Scientist: The target is a lysozyme from Neoptera, the group containing most winged insects, though the sequence may cover just one domain. Its binding site combines loops with short stretches of helix, and we begin with a 63-residue minibinder.

Target: MAASPKHYVWFLVYFCSLLIIIQGAKYVSNLGPLCMKCLCHASTSCNVSFGCQRGYCGPFYIPRHYWVDSGRVTLPDDDPDRDNAFADCSRDYMCSQKIVENYMAKWGMDCNRDGVTDCNDYAALLFYGKDECEKSLSSTNFGRRYATCNPSSGIPLLV

Starting binder: QPISSSYFKNPKFYQIFLELERRYAQLKSRIASSGGSGSEELEEELEALDDLAERFFAKVEKQ

This is the structural model for those sequences.
């Protein structure tokens, strides 16, 4: 540890940078590629050209209040207080995936009380929101499309 | 993708939301009656309504 001051500082900067990178990586259990695909499929058929309709934007059909609850994720160098920041992020496929990931990291829970937090819960969280995710998807168009995309869901189709 | 009435802290905002939903339902019916694509006028009305909805929800966020 008797290194010159420059080597000591360089080591500390490198070590602190690694810690920052580790803390910036959020893991959301059971929110894998198939789950994400099925969420956008159930929403808009993963339509990256969806735009905005009725105040809902992008391939995940995200409303502004969902975006707020996710932490107001934006495109690089954007301002979350800019009115269009919501729509621009939601319409961008990579940015909208971060909205969903952040939402599930903050609000993920065992909504259907089956003992795990998995894609069935994330589907309910996306469709109903954090306060109502206990409601069944089985009678909804979203739920039918989700179950078709993810057949291991076990969601019964009642129509 | 329902929006709960509890999202709206001000009941006036909820009434505006219900009016927006009514206008969308009416416009959807008019577009369907015109053969699915609608006239240029109907498409302009839809775009105006979508813009109004976006401005409205931006205001609701700042409530």

How do they meet?

Colleague: All structures and outcomes here are computed, not measured. The binder's N-terminal loop lies against target Y56, H65 and F127. Its first helix reaches target R54, and its second runs from target Q53 and R54 across to R64, R72 and D83. Every mutation is in the binder, and each design is compared with the incumbent, the best so far.

Scientist: Suppose we introduce F57M. What happens to binding?

Colleague: Predicted binding decreases sharply. F57, in the second helix, packs against target G55 and R64, whereas the methionine design has no reliable pose. Glycine leaves the backbone exposed, and a flat ring probably covers it better than a flexible chain does.

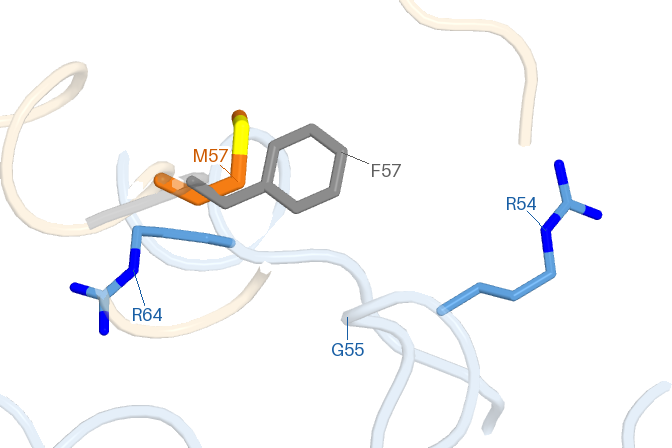
F57M near target R54, G55 and R64, with the old side chain gray, the new one orange and target residues blue. Dashes in these pictures mark polar contacts in a single prediction; some don't hold up in repeat predictions, and the text doesn't count them.

Scientist: Is binding gained or reduced with Q1M?

Colleague: Greatly reduced, by prediction. At the tip of the loop, Q1 hydrogen-bonds through its backbone to target Y56 and rests against Y56, Y61 and F127. Methionine is similar in length but lacks the polar amide. Its placement here is uncertain, so the cause is unclear.

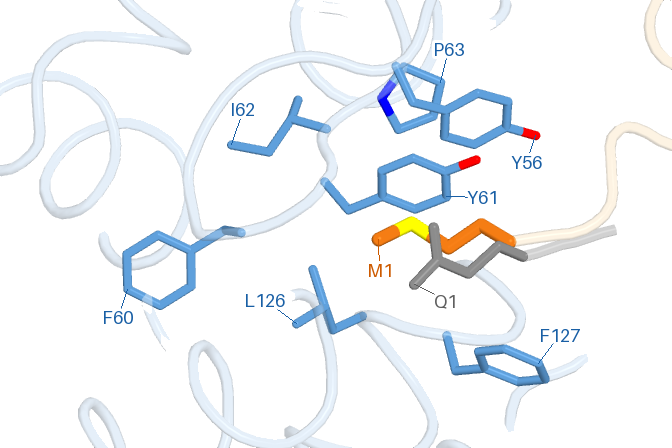
Q1M among target residues including Y56, Y61 and F127.

Scientist: After Q1S and A53I together, does the binder attach better?

Colleague: No, it is expected to attach far less well. Serine shortens the side chain lying among the target's aromatic rings, while isoleucine adds branched bulk where A53, in the second helix, touches target R54. No dependable pose emerges, and either mutation could be responsible.

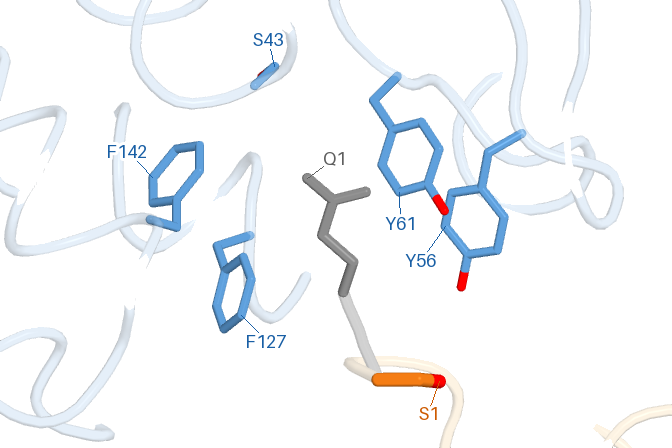
Q1S overlaid on the earlier design's pose, with target Y56, Y61 and F127.

Scientist: What's the verdict on S6K?

Colleague: Unfavourable, with weaker predicted binding. S6 is a loop residue with no steady hold on the target, and the lysine design can't be placed with confidence. The contacts don't explain this loss.

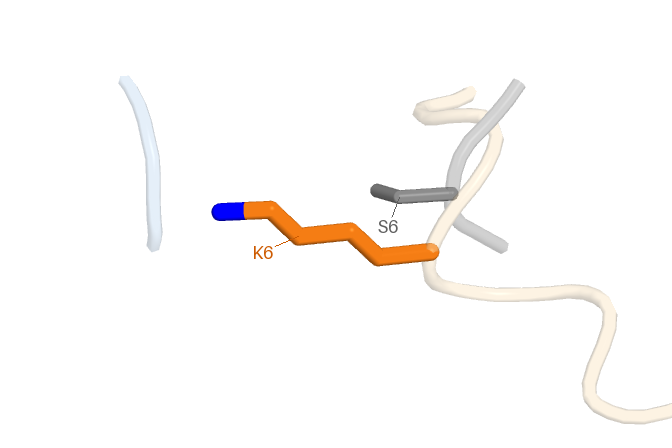
S6K, with no target residue close enough to be drawn.

Scientist: If we swap in D50Q and F57W, does the binder hold on any differently?

Colleague: Yes, it is predicted to lose much of its hold. D50, in the second helix, touches target Q53 and hydrogen-bonds to the backbone of R54. Glutamine is longer, and tryptophan puts a larger ring over target G55. Either might spoil a close fit, but the pose is too uncertain to say.

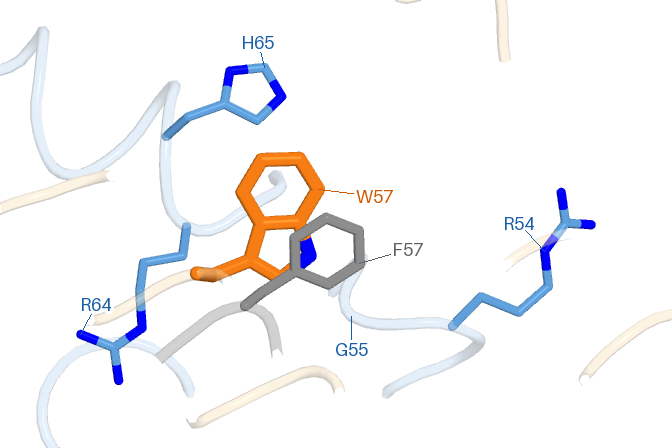
F57W beside target R54, G55, R64 and H65.

Scientist: What happens if we go with E61R?

Colleague: Modelled binding gets weaker. E61, late in the second helix, packs on target R64 and V68 and forms salt bridges with R64 and R72. The arginine design settles into no clear pose, plausibly because it brings a positive charge to two others.

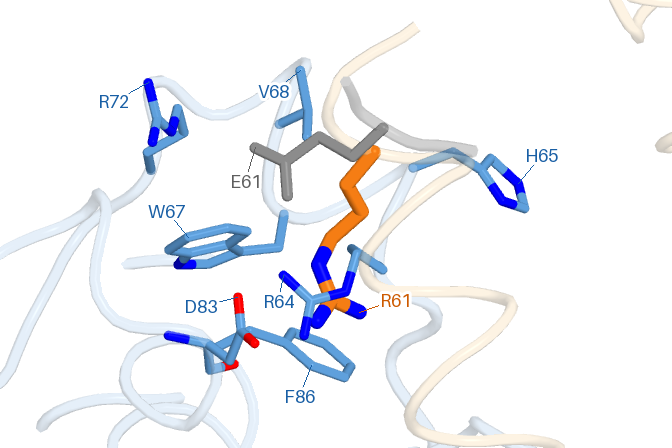
E61R overlaid on the earlier design's pose, near target R64, V68 and R72.

Scientist: Say we introduce A53Y. How does binding respond?

Colleague: Predicted binding increases, making this the incumbent. Like alanine, tyrosine packs on target R54, but its ring offers a broad face well suited to arginine's flat, charged end. Elsewhere, binder Y24 gains a hydrogen bond to target Q53 and binder Q1 reaches P63, while binder P2 leaves Y128. Those shifts may contribute too.

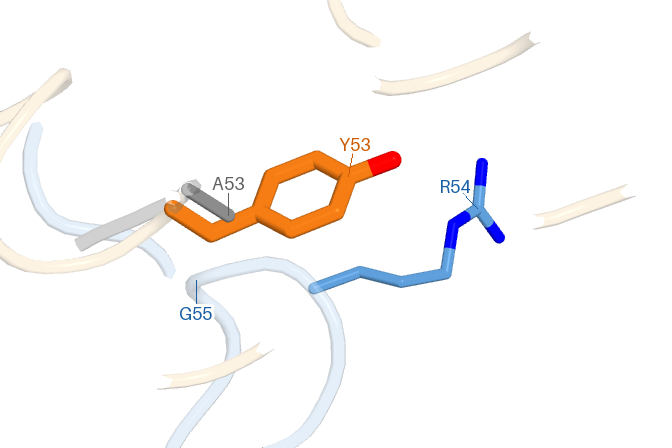
A53Y beside target R54 and G55.

Scientist: With Y53 in place, is binding gained or reduced by S6K?

Colleague: Neither; the prediction is about unchanged. Neither serine nor lysine makes a steady contact, and a backbone hydrogen bond between binder Q1 and target F127 disappears. Lysine seems tolerated in this setting, but it isn't kept.

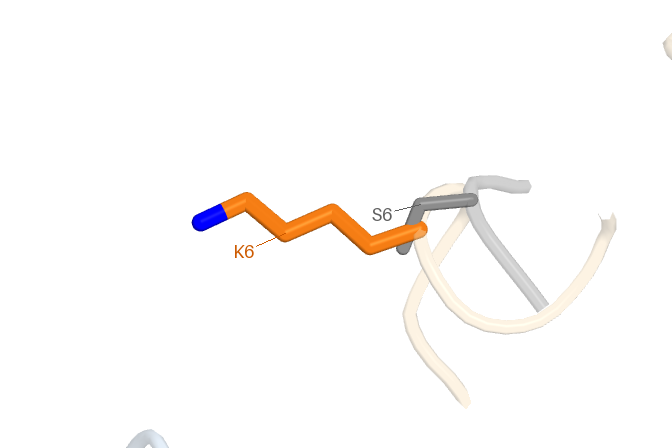
S6K in the Y53 design, with no target residue near enough to show.

Scientist: Does that incumbent attach better after F57M?

Colleague: No, far less well according to the prediction. Once again, replacing the ring over target G55 leaves no trustworthy pose. Y53 evidently can't compensate, which strengthens the case that phenylalanine helps seat the helix.

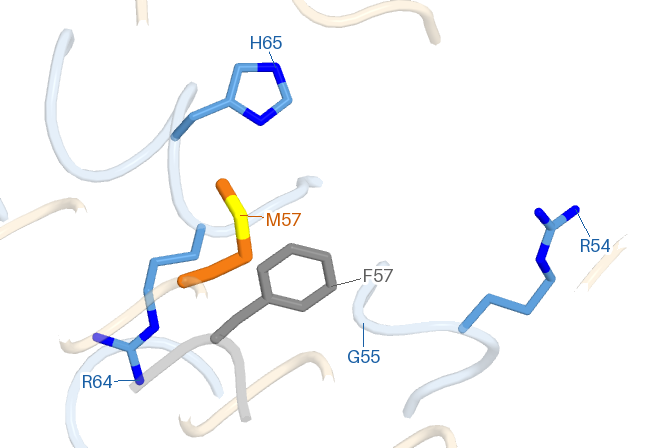
F57M in the Y53 design, near target G55, R64 and H65.

Scientist: What's the verdict on Q1M with D50N?

Colleague: Favourable: predicted binding improves, and both are carried forward. M1 retains the backbone hydrogen bonds that the incumbent's Q1 makes to target Y56 and F127. It gives up hydrogen bonds to H65 and L126, and now packs against P63, H65, Y66 and G129, a patch that could suit a nonpolar chain. N50 keeps the bond to target R54's backbone while shedding a negative charge. Since Q1M alone fared badly in the starting design, its effect may depend on its neighbours, and neither mutation can take sole credit.

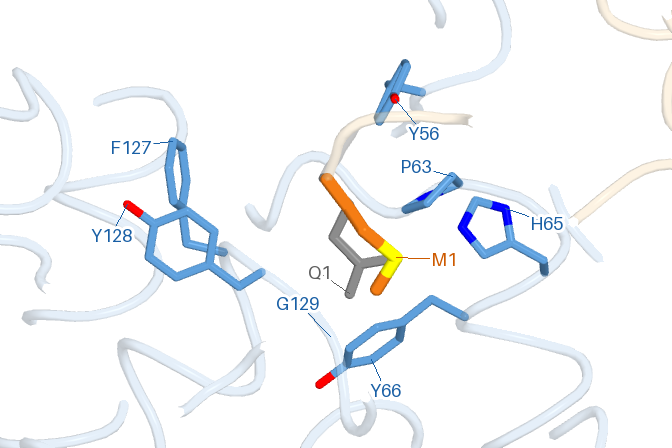
Q1M amid target residues including Y56, P63, H65, Y66 and F127.

Scientist: If we swap in S4K, does the hold change?

Colleague: Yes, it is computed to hold on better, and this becomes the incumbent. S4, in the loop, has no steady partner, whereas K4 forms a salt bridge with target E132. Lysine's length and positive charge probably give the loop an extra anchor.

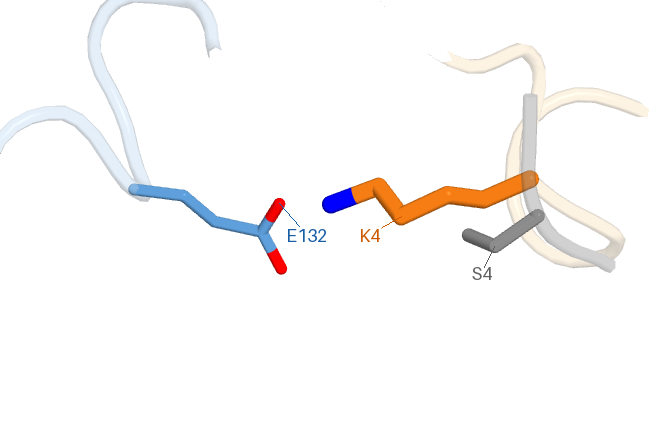
S4K with target E132.

Scientist: What happens if we go with Y53I?

Colleague: Predicted binding gets weaker. Isoleucine still packs on target R54, and binder P2 even gains a backbone hydrogen bond to target H65. Yet Y53 now outranks both alanine and isoleucine, suggesting that the arginine prefers an aromatic face to a merely nonpolar neighbour.

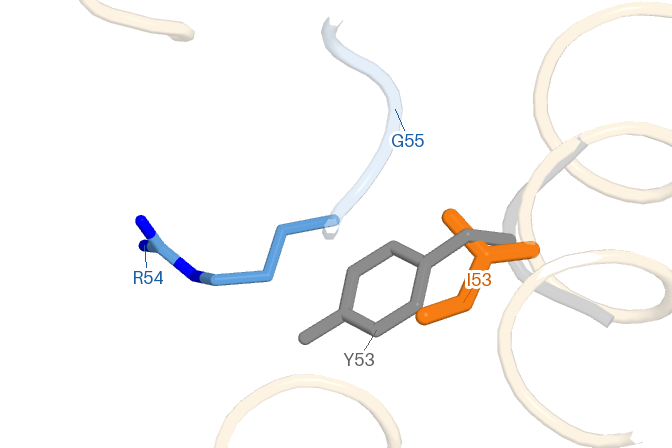
Y53I next to target R54 and G55.

Scientist: Suppose we introduce Y7H and E54M. What happens?

Colleague: Predicted binding stays put, and so does the incumbent. In the loop, H7 preserves tyrosine's packing on target H65 and adds a backbone hydrogen bond to it. In the second helix, E54 touches only target C52, while M54 also reaches G55, C57 and F86. The additions bring no net gain, though the two mutations might offset each other.

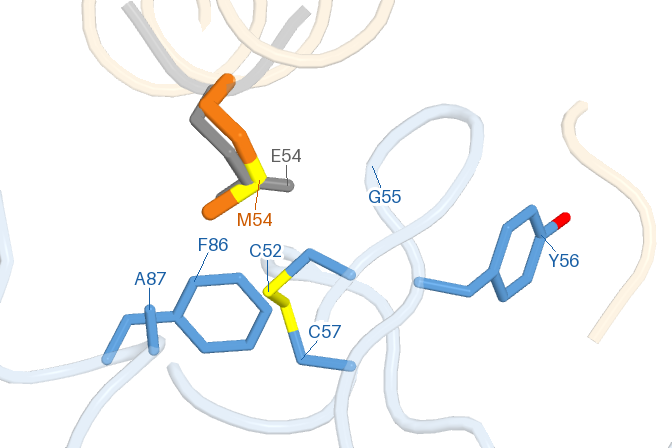
E54M, from the paired design, near target C52, G55, C57 and F86.

Scientist: Is binding gained or reduced with E54M alone?

Colleague: Neither; it's essentially unchanged in the prediction. Methionine makes the same wider contacts, and binder K4 packs on target E132, but binder A58 loses touch with target D83. Covering this largely nonpolar patch apparently adds little, so E54 stays. It also suggests Y7H was roughly neutral in the pair.

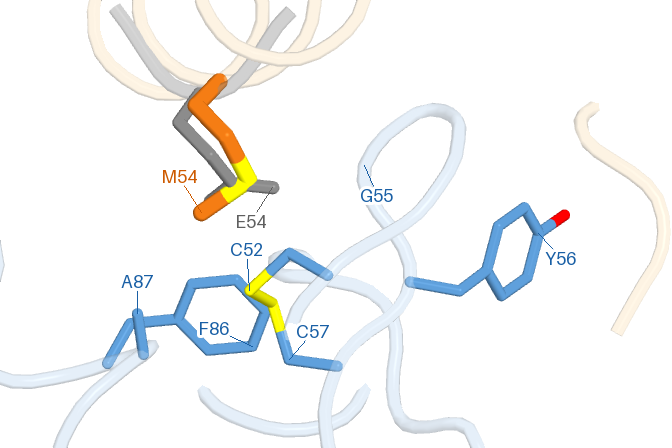
E54M alone, with target C52, G55, C57 and F86.

Scientist: After S6K and Y7H together, does the binder attach better?

Colleague: No, it is expected to attach far less well. K6 finds a salt bridge with target D131, H7 still packs on H65, and binder P2 and I3 gain contacts. But the second helix loses N50's hydrogen bond to target R54, E54's contact with C52 and A58's with D83. Perhaps the loop's new grip pulls the helix out of position. Each mutation has appeared in a neutral design, so neither can be blamed alone.

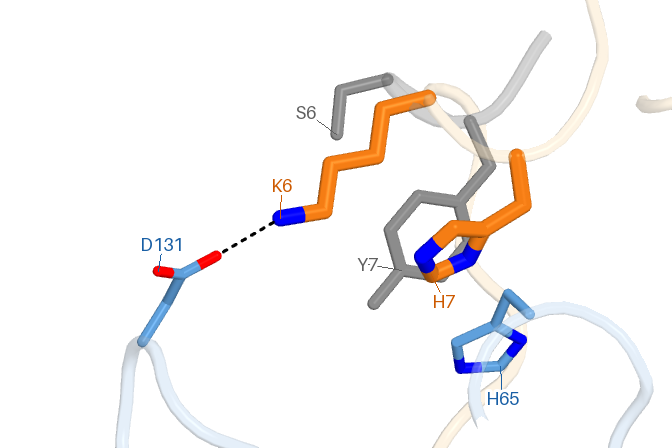
Y7H and S6K with target H65 and D131.

Scientist: What's the verdict on A58W?

Colleague: Unfavourable, with weaker modelled binding. A58, in the second helix, touches target D83. Tryptophan keeps that contact and adds R64, and binder K4 packs on E132, but binder K62 shifts its salt bridge from target D83 to D81. The bulky ring may disturb this cluster of charges.

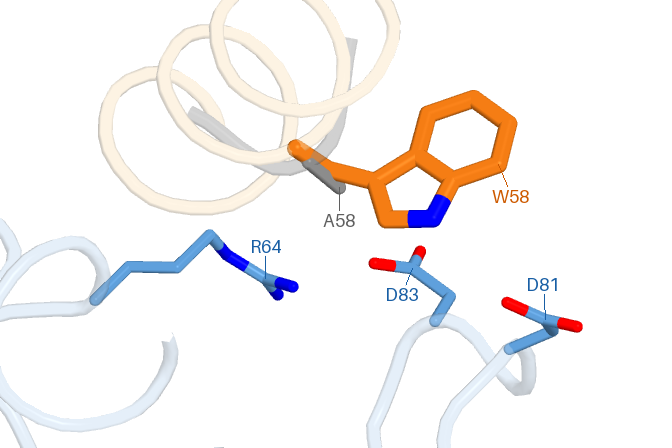
A58W near target R64, D81 and D83.

Scientist: If we swap in E61W, does the binder hold on differently?

Colleague: Yes, its predicted hold is much weaker. Tryptophan still packs on target R64 and V68 and adds H65, while binder N50 picks up target Q53. However, the salt bridges to R64 and R72 are gone. Together with E61R, this suggests that the negative charge is what matters here.

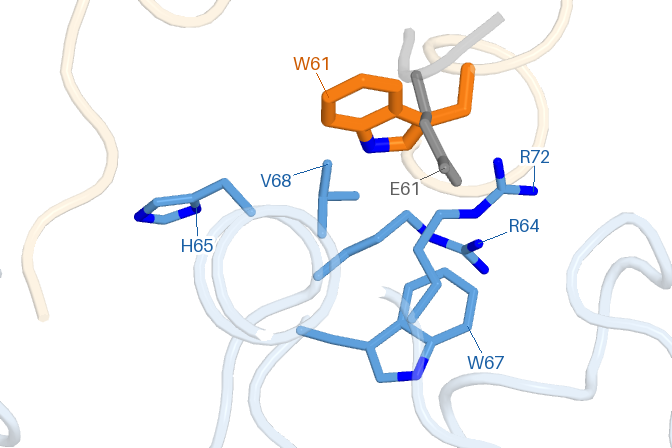
E61W among target R64, H65, V68 and R72.

Scientist: What happens if we go with E54S?

Colleague: Nothing really; predicted binding is roughly unchanged, and the incumbent stands. Glutamate packs on target C52, while the shorter serine only grazes C52 and R64. With charged, nonpolar and small polar residues faring alike, this position probably contributes little.

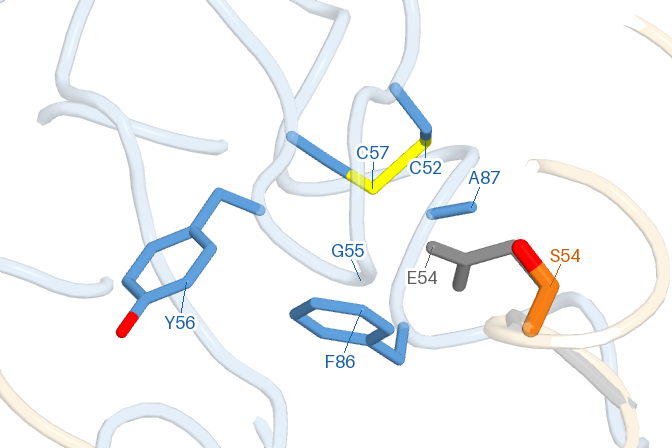
E54S near target C52, G55, C57 and F86.

Scientist: And if we introduce E21Y?

Colleague: Predicted binding decreases steeply. E21, in the first helix, forms a salt bridge with target R54, and the tyrosine design yields no convincing pose. Binder Y24 and Y53 already supply rings to that arginine, so a third presumably can't replace its charge partner.

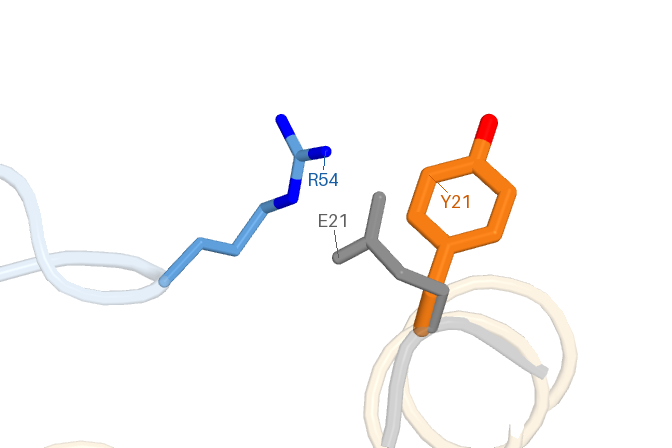
E21Y overlaid on the earlier design's pose, with target R54.

Scientist: Which design comes out best overall?

Colleague: The one carrying Q1M, S4K, D50N and A53Y. It is predicted to bind far better than the starting design, with a confidently modelled interface.

Final binder: MPIKSSYFKNPKFYQIFLELERRYAQLKSRIASSGGSGSEELEEELEALNDLYERFFAKVEKQ

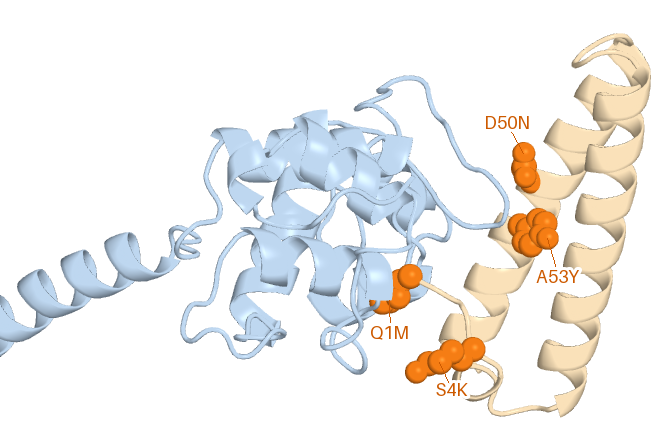
The whole final complex, with the target pale blue, the binder pale orange and side chains that differ from the start as orange spheres.

Scientist: So what does this target want from a binder?

Colleague: The predictions favour surrounding target R54 with an acid at binder position 21, an aromatic ring at 53 and a short hydrogen-bonding side chain at 50. They favour phenylalanine at 57 over target G55, an acid at 61 facing target R64 and R72, and a small residue at 58, beside binder K62's salt bridge to target D83. In the loop, they favour lysine at 4 for target E132. Methionine at 1 fits near target P63, H65 and Y66, though it is supported only alongside N50 and Y53.

Position 54 looks permissive. The changes to avoid are removing the acids at 21 or 61, replacing the rings at 53 or 57 with nonaromatic chains, crowding 58, and combining K6 with H7. Extra contacts alone don't reliably improve predicted binding; the designs that fare best keep the target's arginines paired with suitable charges and rings.